Q: What is the target, and where does the binder sit?

A: It is dihydrofolate reductase from Wellingtonvirus. The site is a pocket framed by helices, strands and loops, with both oily and charged side chains. The structures are computed, and every verdict on binding comes from a prediction about the interface, not a measurement.

Q: The target sequence is: MKITVIAAVDNQWGLGKDNKLAWRLPRDFQWFKEQTMGKMVVMGRKTFESIGSKPLPNRRNWVITRDSRNVVPAQGTEYGVGIITKPDELLLIADSWKEKEVVIIGGAEVYEMFLEHADRILITHVDTEIEGGADAVFPQFDRNLYNQRSLLHVPADDKHAHDFTVVEYTKK

The starting minibinder, 81 residues long, is: QDEKLLSGKGVDLNLAMRLYSDNKYLQKLFEAIGSNSKDKFIEAAKEVKKDEKEGKEAIENIIKIYKGNEKIVKILKSYLQ

Here is the predicted structure of the unmutated complex.
């Protein structure tokens, strides 16, 4: 079973700022879909709420939270959402379901929870800085302990206000 | 006076846009919200509501996401009736 962390960050490893849209990158949205489709995805409660408490289609959705009563899936979608309270519980469930890959999709607290377990880290590096600084940043890790491989570079164009580069980080 | 749309605890719009990559109406509504312009949001809501099925569903979804934001909810509810 492979554990993949996937995130997009600015030049300061900032994930985002509440109520700010720092970038809109359709090719990164396509990349995210490509990396998650048909797989188990894991997110925090706040991330789940930010998408209307509905599972992402065609993926096996799991929400990690301290208290399962705090997660209320939208009416009629309850069977499409798993809820866990401990990271070790996730690993047991993934093994039991014979998942080949588990993708950690955010937010910051969930990234921090799984980062040391990640077999690979997929970062979209957006060539910008979030105005006024980010409210949440990607957890620090020693990049010198990782092999880095550029998987995709997209220059700015009429649909992309910023260059971005997808980098795969794997432990040496 | 205050043309700003956003107040209080918010949504991570970068993440929301990324997660809803396939939903053109949510993309349009989130982009308008991110502009923090009441007028641009009203314009987007008018356009989205023209689709009585997928557009209406997207408006209902944004109402759920932004349930604590009275300005956004009031505007969108006016287009559901």

In the first step, binder leucine 13 to asparagine comes with glutamate 31 to lysine. What happens?

A: The variant is predicted to bind far more weakly, and its placement becomes uncertain. Leu13 rests against target Asn19, Lys20 and Leu21, while Glu31 forms a salt bridge with target Arg24. Losing an oily contact or reversing the charge could each be responsible.

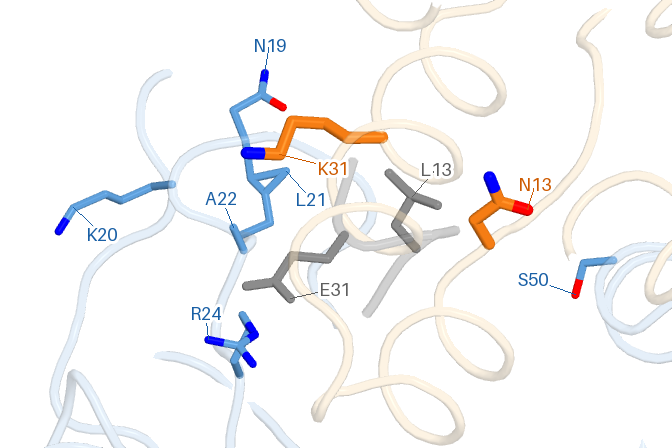
Leucine 13 to asparagine and glutamate 31 to lysine, with old side chains gray, new ones orange, and target residues including Leu21 and Arg24 blue. Each close-up shows one of several predicted models, with close polar atoms joined by dashes; the discussion ignores those that don't recur across predictions.

Q: What about arginine 18 to phenylalanine?

A: It is predicted to destabilize the complex greatly. Arg18 lies among target Ala7, Phe29 and Phe32, forming a salt bridge with target Asp28 and a hydrogen bond with Thr124. A phenyl ring can supply neither polar interaction, which may be why no reliable bound arrangement emerges.

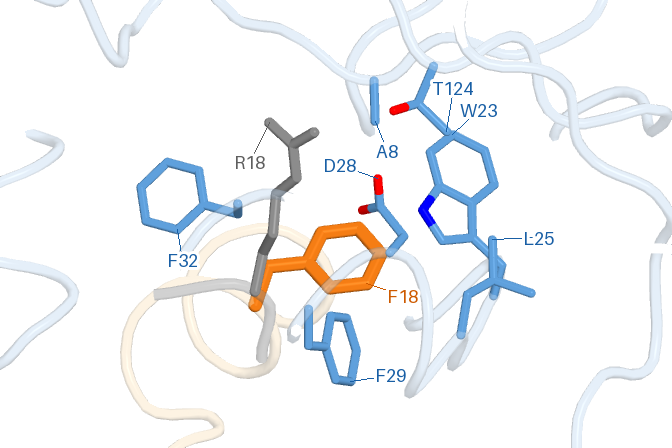
Arginine 18 to phenylalanine, overlaid on the earlier pose, with target Asp28, Phe29, Phe32 and Thr124.

Q: And valine 11 to threonine with glutamine 27 to glutamate?

A: Much weaker binding is predicted, with no trustworthy pose. In the starting design, Val11 touches target Ser50 and bonds through its backbone to Asn19, while binder Gln27 hydrogen-bonds to target Arg24 and leans on Phe29. Both changes preserve shape, so added polarity or charge may be the trouble, but their effects cannot be separated.

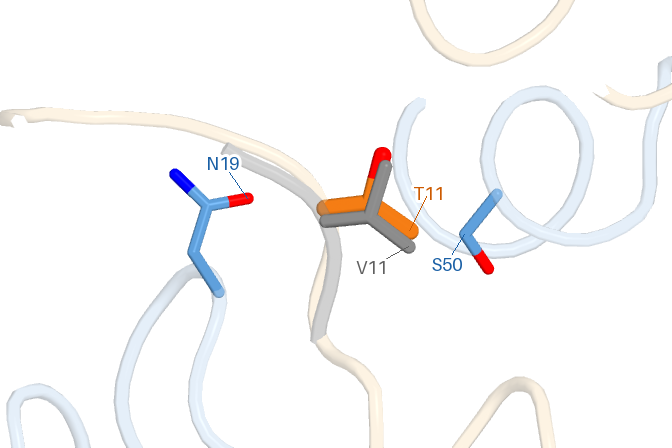
Valine 11 to threonine beside target Asn19 and Ser50.

Q: How does arginine 18 to lysine fare?

A: This design is predicted to bind far more weakly and cannot be placed with confidence. Lysine keeps the charge but lacks arginine's flat, branched tip. Taken with the phenylalanine result, that suggests engaging target Asp28 and Thr124 depends on reach and hydrogen-bond geometry.

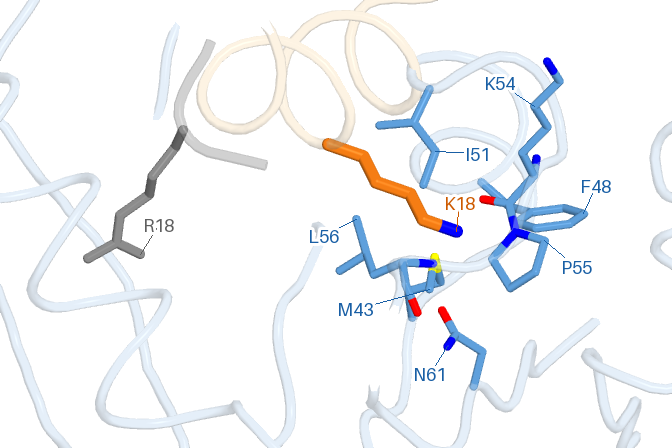
Arginine 18 to lysine, overlaid on the earlier pose, with target Phe48, Ile51 and Leu56.

Q: What follows from asparagine 14 to leucine plus leucine 19 to lysine?

A: The pair is predicted to destabilize the complex severely, leaving its geometry unresolved. Asn14 hydrogen-bonds to the backbone of target Ala22, which a leucine side chain cannot do. Binder Leu19 sits among target Phe32, Ile51 and Leu56, probably a poor home for a charge. Either change could do the damage.

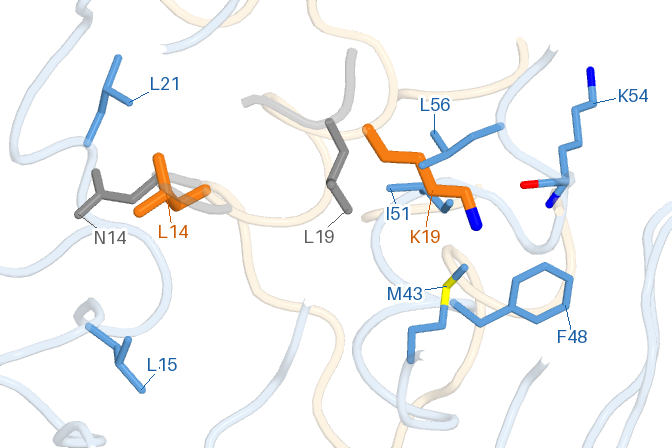
Asparagine 14 to leucine and leucine 19 to lysine, overlaid on the earlier pose, with target Leu21, Ile51 and Leu56.

Q: And leucine 6 to tyrosine with lysine 64 to methionine?

A: Predicted binding is about the same, so the start remains the running best. Tyr6 touches target Asn19 just as leucine does. Met64 removes a positive charge near target Lys54 but finds no lasting partner. Elsewhere, binder Glu31 loses its salt bridge to target Arg24.

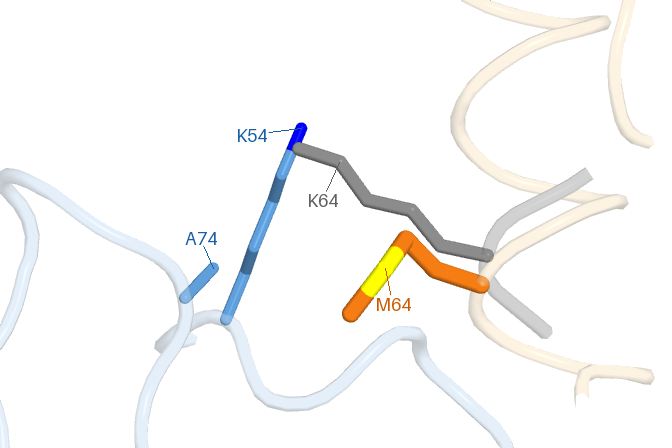
Lysine 64 to methionine, with target Lys54 and Ala74.

Q: What does leucine 13 to isoleucine do?

A: The variant is predicted to bind more weakly. Ile13 still meets target Asn19 and Leu21 but loses Lys20. Isoleucine branches closer to the backbone, so it may fit this target loop less well despite being similarly oily.

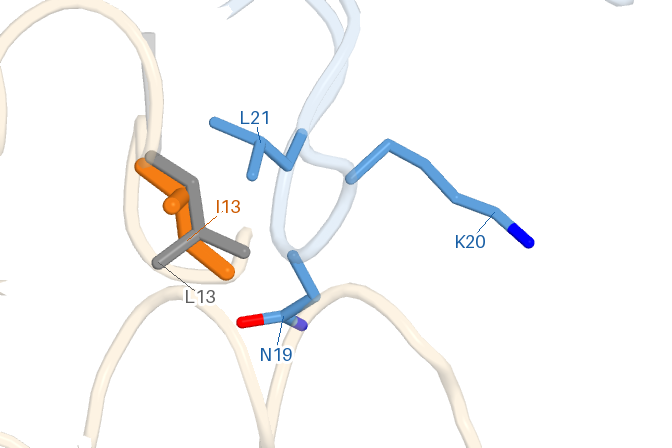
Leucine 13 to isoleucine beside target Asn19, Lys20 and Leu21.

Q: How about glutamine 27 to methionine?

A: It is predicted to destabilize the complex. Met27 keeps the contact with target Phe29 but gives up the hydrogen bond to Arg24, the likely cost. Binder Glu31 also shifts its packing from target Leu21 to Arg24.

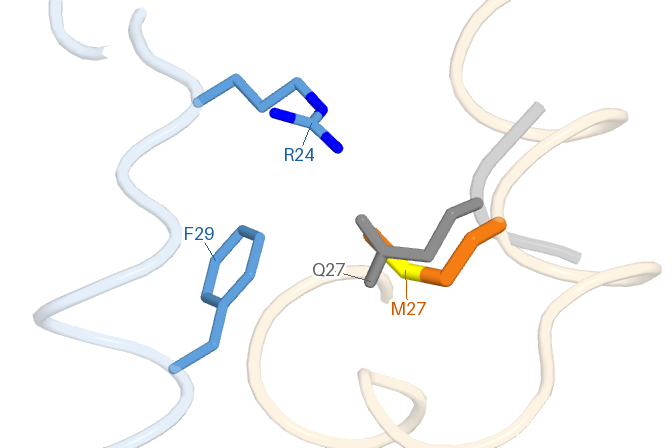
Glutamine 27 to methionine, with target Arg24 and Phe29.

Q: And lysine 64 to arginine?

A: This design is predicted to bind more tightly and becomes the running best. Like lysine, Arg64 sits near the positive target Lys54, but it also hydrogen-bonds to the backbone of target Gly52 and touches Ala74. Binder Asn61 gains a bond to the backbone of target Ile51. These additions plausibly account for the gain.

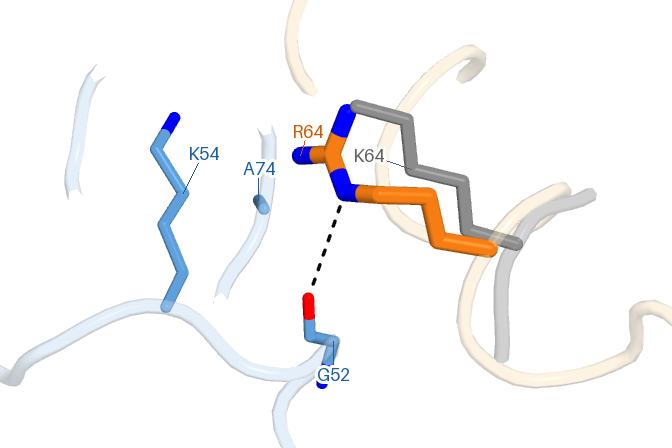
Lysine 64 to arginine, with target Gly52, Lys54 and Ala74.

Q: What comes of methionine 17 to lysine with serine 21 to isoleucine?

A: Binding is predicted to be far weaker, and no dependable pose remains. Met17 lies against target Leu21, Arg24 and Phe29, and binder Ser21 meets the same ring. Lysine may be repelled by target Arg24, or isoleucine may crowd Phe29; this step cannot distinguish them.

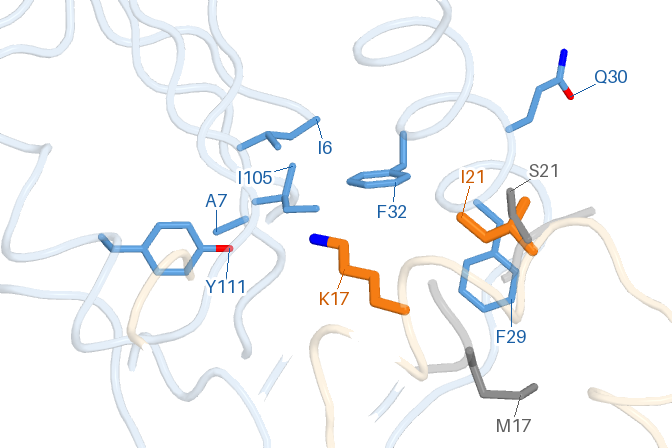
Methionine 17 to lysine and serine 21 to isoleucine, overlaid on the earlier pose, with target Phe29, Phe32 and Ile105.

Q: What about asparagine 14 to glutamine with serine 21 to glycine?

A: Together they are predicted to stabilize the complex greatly, and both join Arg64 in the running best. Gln14 keeps the hydrogen bonds that asparagine by now makes to the backbone of target Ala22 and Trp23, though it no longer packs against Ala22. Gly21 only grazes target Phe29, and the backbone of binder Asp12 gains a bond to target Ser50. A longer amide and less bulk might let the binder settle differently, but the contacts do not explain so large a gain, and neither change can be credited alone.

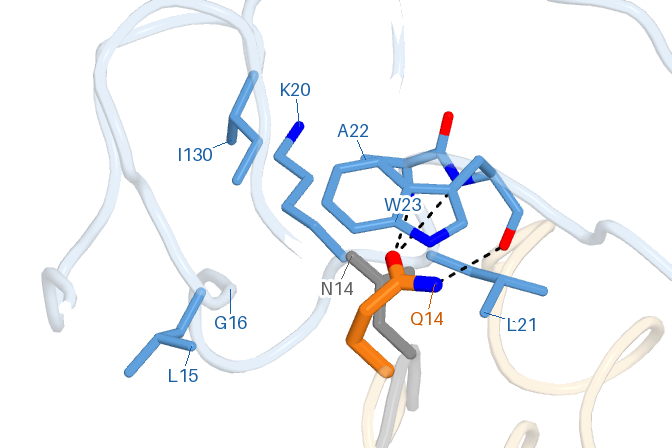
Asparagine 14 to glutamine, with target Leu21, Ala22 and Trp23.

Q: And serine 78 to glutamate?

A: Predicted binding is essentially unchanged, and the change is not kept. Neither side chain at this spot in the binder's fifth helix makes a persistent contact with the target.

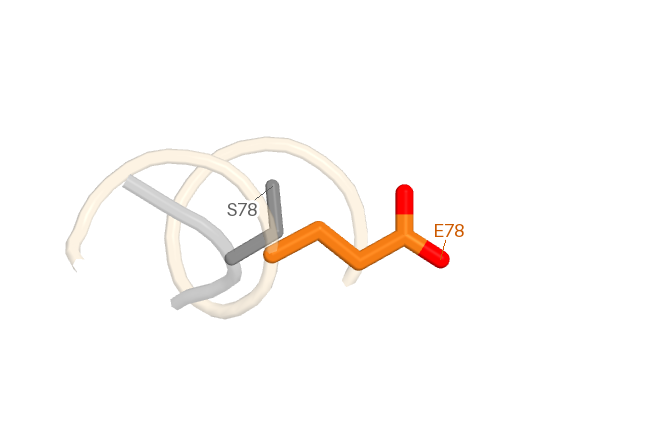
Serine 78 to glutamate, with no target residue near enough to draw.

Q: How does alanine 16 to leucine fare alongside asparagine 61 to histidine?

A: The variant is predicted to bind more weakly. Leu16 presses on target Ile51, which alanine only brushes, and His61 preserves the bond to that residue's backbone. Although some packing is gained elsewhere, binder Asp12 loses its bond to target Ser50, and binder Arg18 and Leu19 lose target Phe29 and Ile105, respectively. Extra bulk may nudge the binder's first helix out of position.

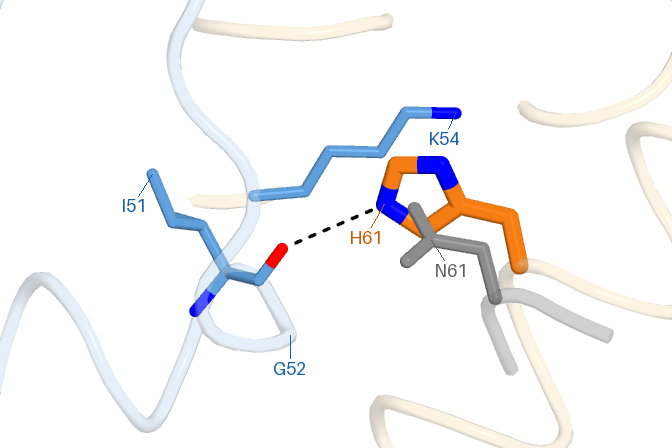
Asparagine 61 to histidine, with target Ile51, Gly52 and Lys54.

Q: What does glycine 34 to glutamate do?

A: It is predicted to destabilize the complex. Glycine scarcely reaches target Leu21, whereas Glu34 lies against both Lys20 and Leu21, and binder Glu31 gains a salt bridge to target Arg24. Binder Arg64 shifts its packing from target Lys54 to Gly52. These contacts leave the decline unexplained.

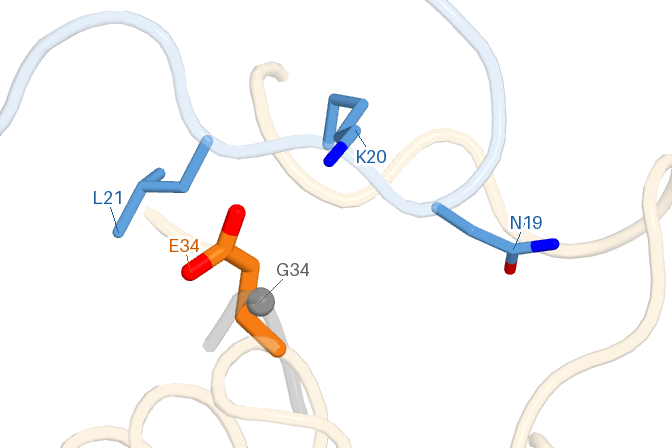
Glycine 34 to glutamate beside target Asn19, Lys20 and Leu21.

Q: And leucine 19 to phenylalanine?

A: The predicted stability holds about level, so leucine stays. Phe19 retains the contacts with target Phe32, Ile51, Leu56 and Ile105 and adds Thr47. This oily patch seems to accept a larger side chain without rewarding it.

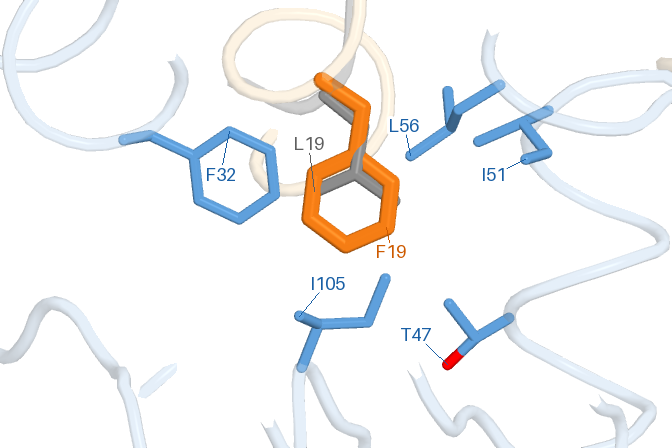
Leucine 19 to phenylalanine among target Phe32, Thr47, Ile51, Leu56 and Ile105.

Q: What about glutamine 14 to leucine?

A: The design is predicted to bind far more weakly, with no credible placement. Leucine has no amide to bond with the backbone of target Ala22 and Trp23. Because it is the only change here, it suggests that a polar tip matters at this position.

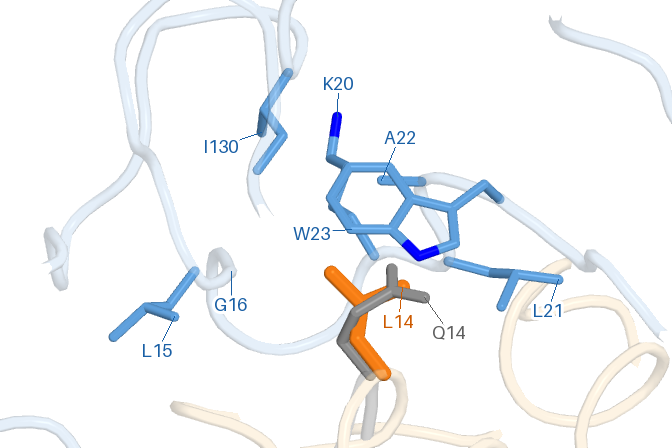
Glutamine 14 to leucine, with target Leu21, Ala22 and Trp23.

Q: And leucine 19 to phenylalanine combined with phenylalanine 30 to leucine?

A: Predicted binding is much the same, and neither change is kept. Phe19 again adds target Thr47. Binder Phe30 only skims target Leu21 and Leu30 has no regular contact, so there is probably little to lose. Binder Glu31 gains its salt bridge to target Arg24 without evident benefit.

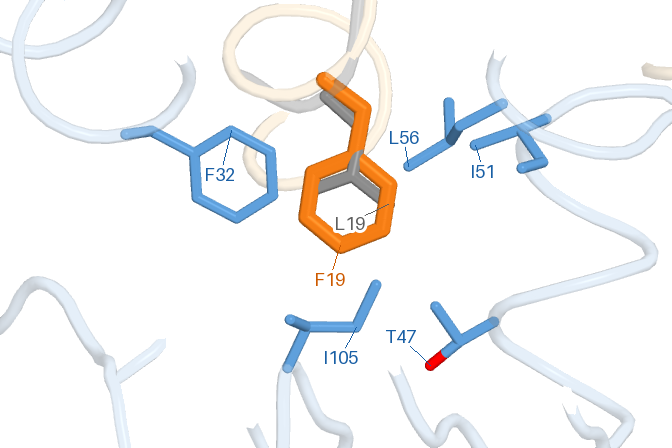
Leucine 19 to phenylalanine, with target Phe32, Thr47, Ile51, Leu56 and Ile105.

Q: Which design is best overall?

A: The one carrying lysine 64 to arginine, asparagine 14 to glutamine and serine 21 to glycine. It is predicted to bind far more tightly than the start, with a confidently modelled interface.

Its sequence is: QDEKLLSGKGVDLQLAMRLYGDNKYLQKLFEAIGSNSKDKFIEAAKEVKKDEKEGKEAIENIIRIYKGNEKIVKILKSYLQ

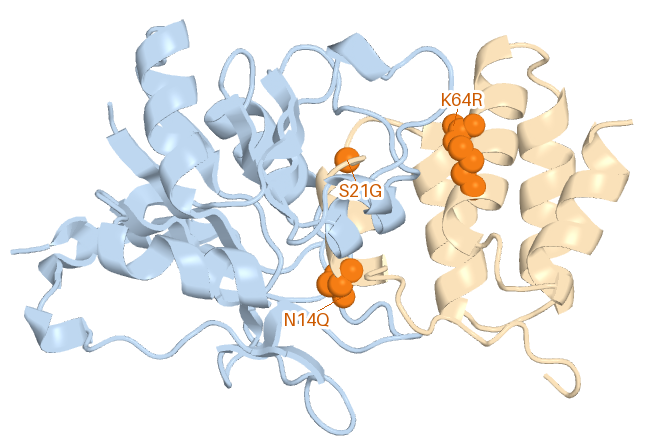
The whole final complex, with the target pale blue, the binder pale orange, and side chains that differ from the start as orange spheres.

Q: What does this target want from a binder?

A: The predictions favor a first helix that combines precise polar contacts with oily packing. Binder position 18 calls for arginine, reaching target Asp28 and Thr124, and position 14 for an amide facing the backbone of target Ala22 and Trp23, best as glutamine paired with binder Gly21. Leucine suits position 13, and either leucine or phenylalanine suits 19. Beyond that helix, the predictions favor Gln27 bonding to target Arg24 and Arg64 bonding to the backbone of target Gly52.

They disfavor lysine or phenylalanine at 18, oily replacements for the amides at 14 and 27, isoleucine at 13 and glutamate at 34. Lysine at 17 or 19 and added bulk at 16 or 21 also look risky, though that evidence comes only from paired changes. Extra contacts alone do not ensure tighter predicted binding.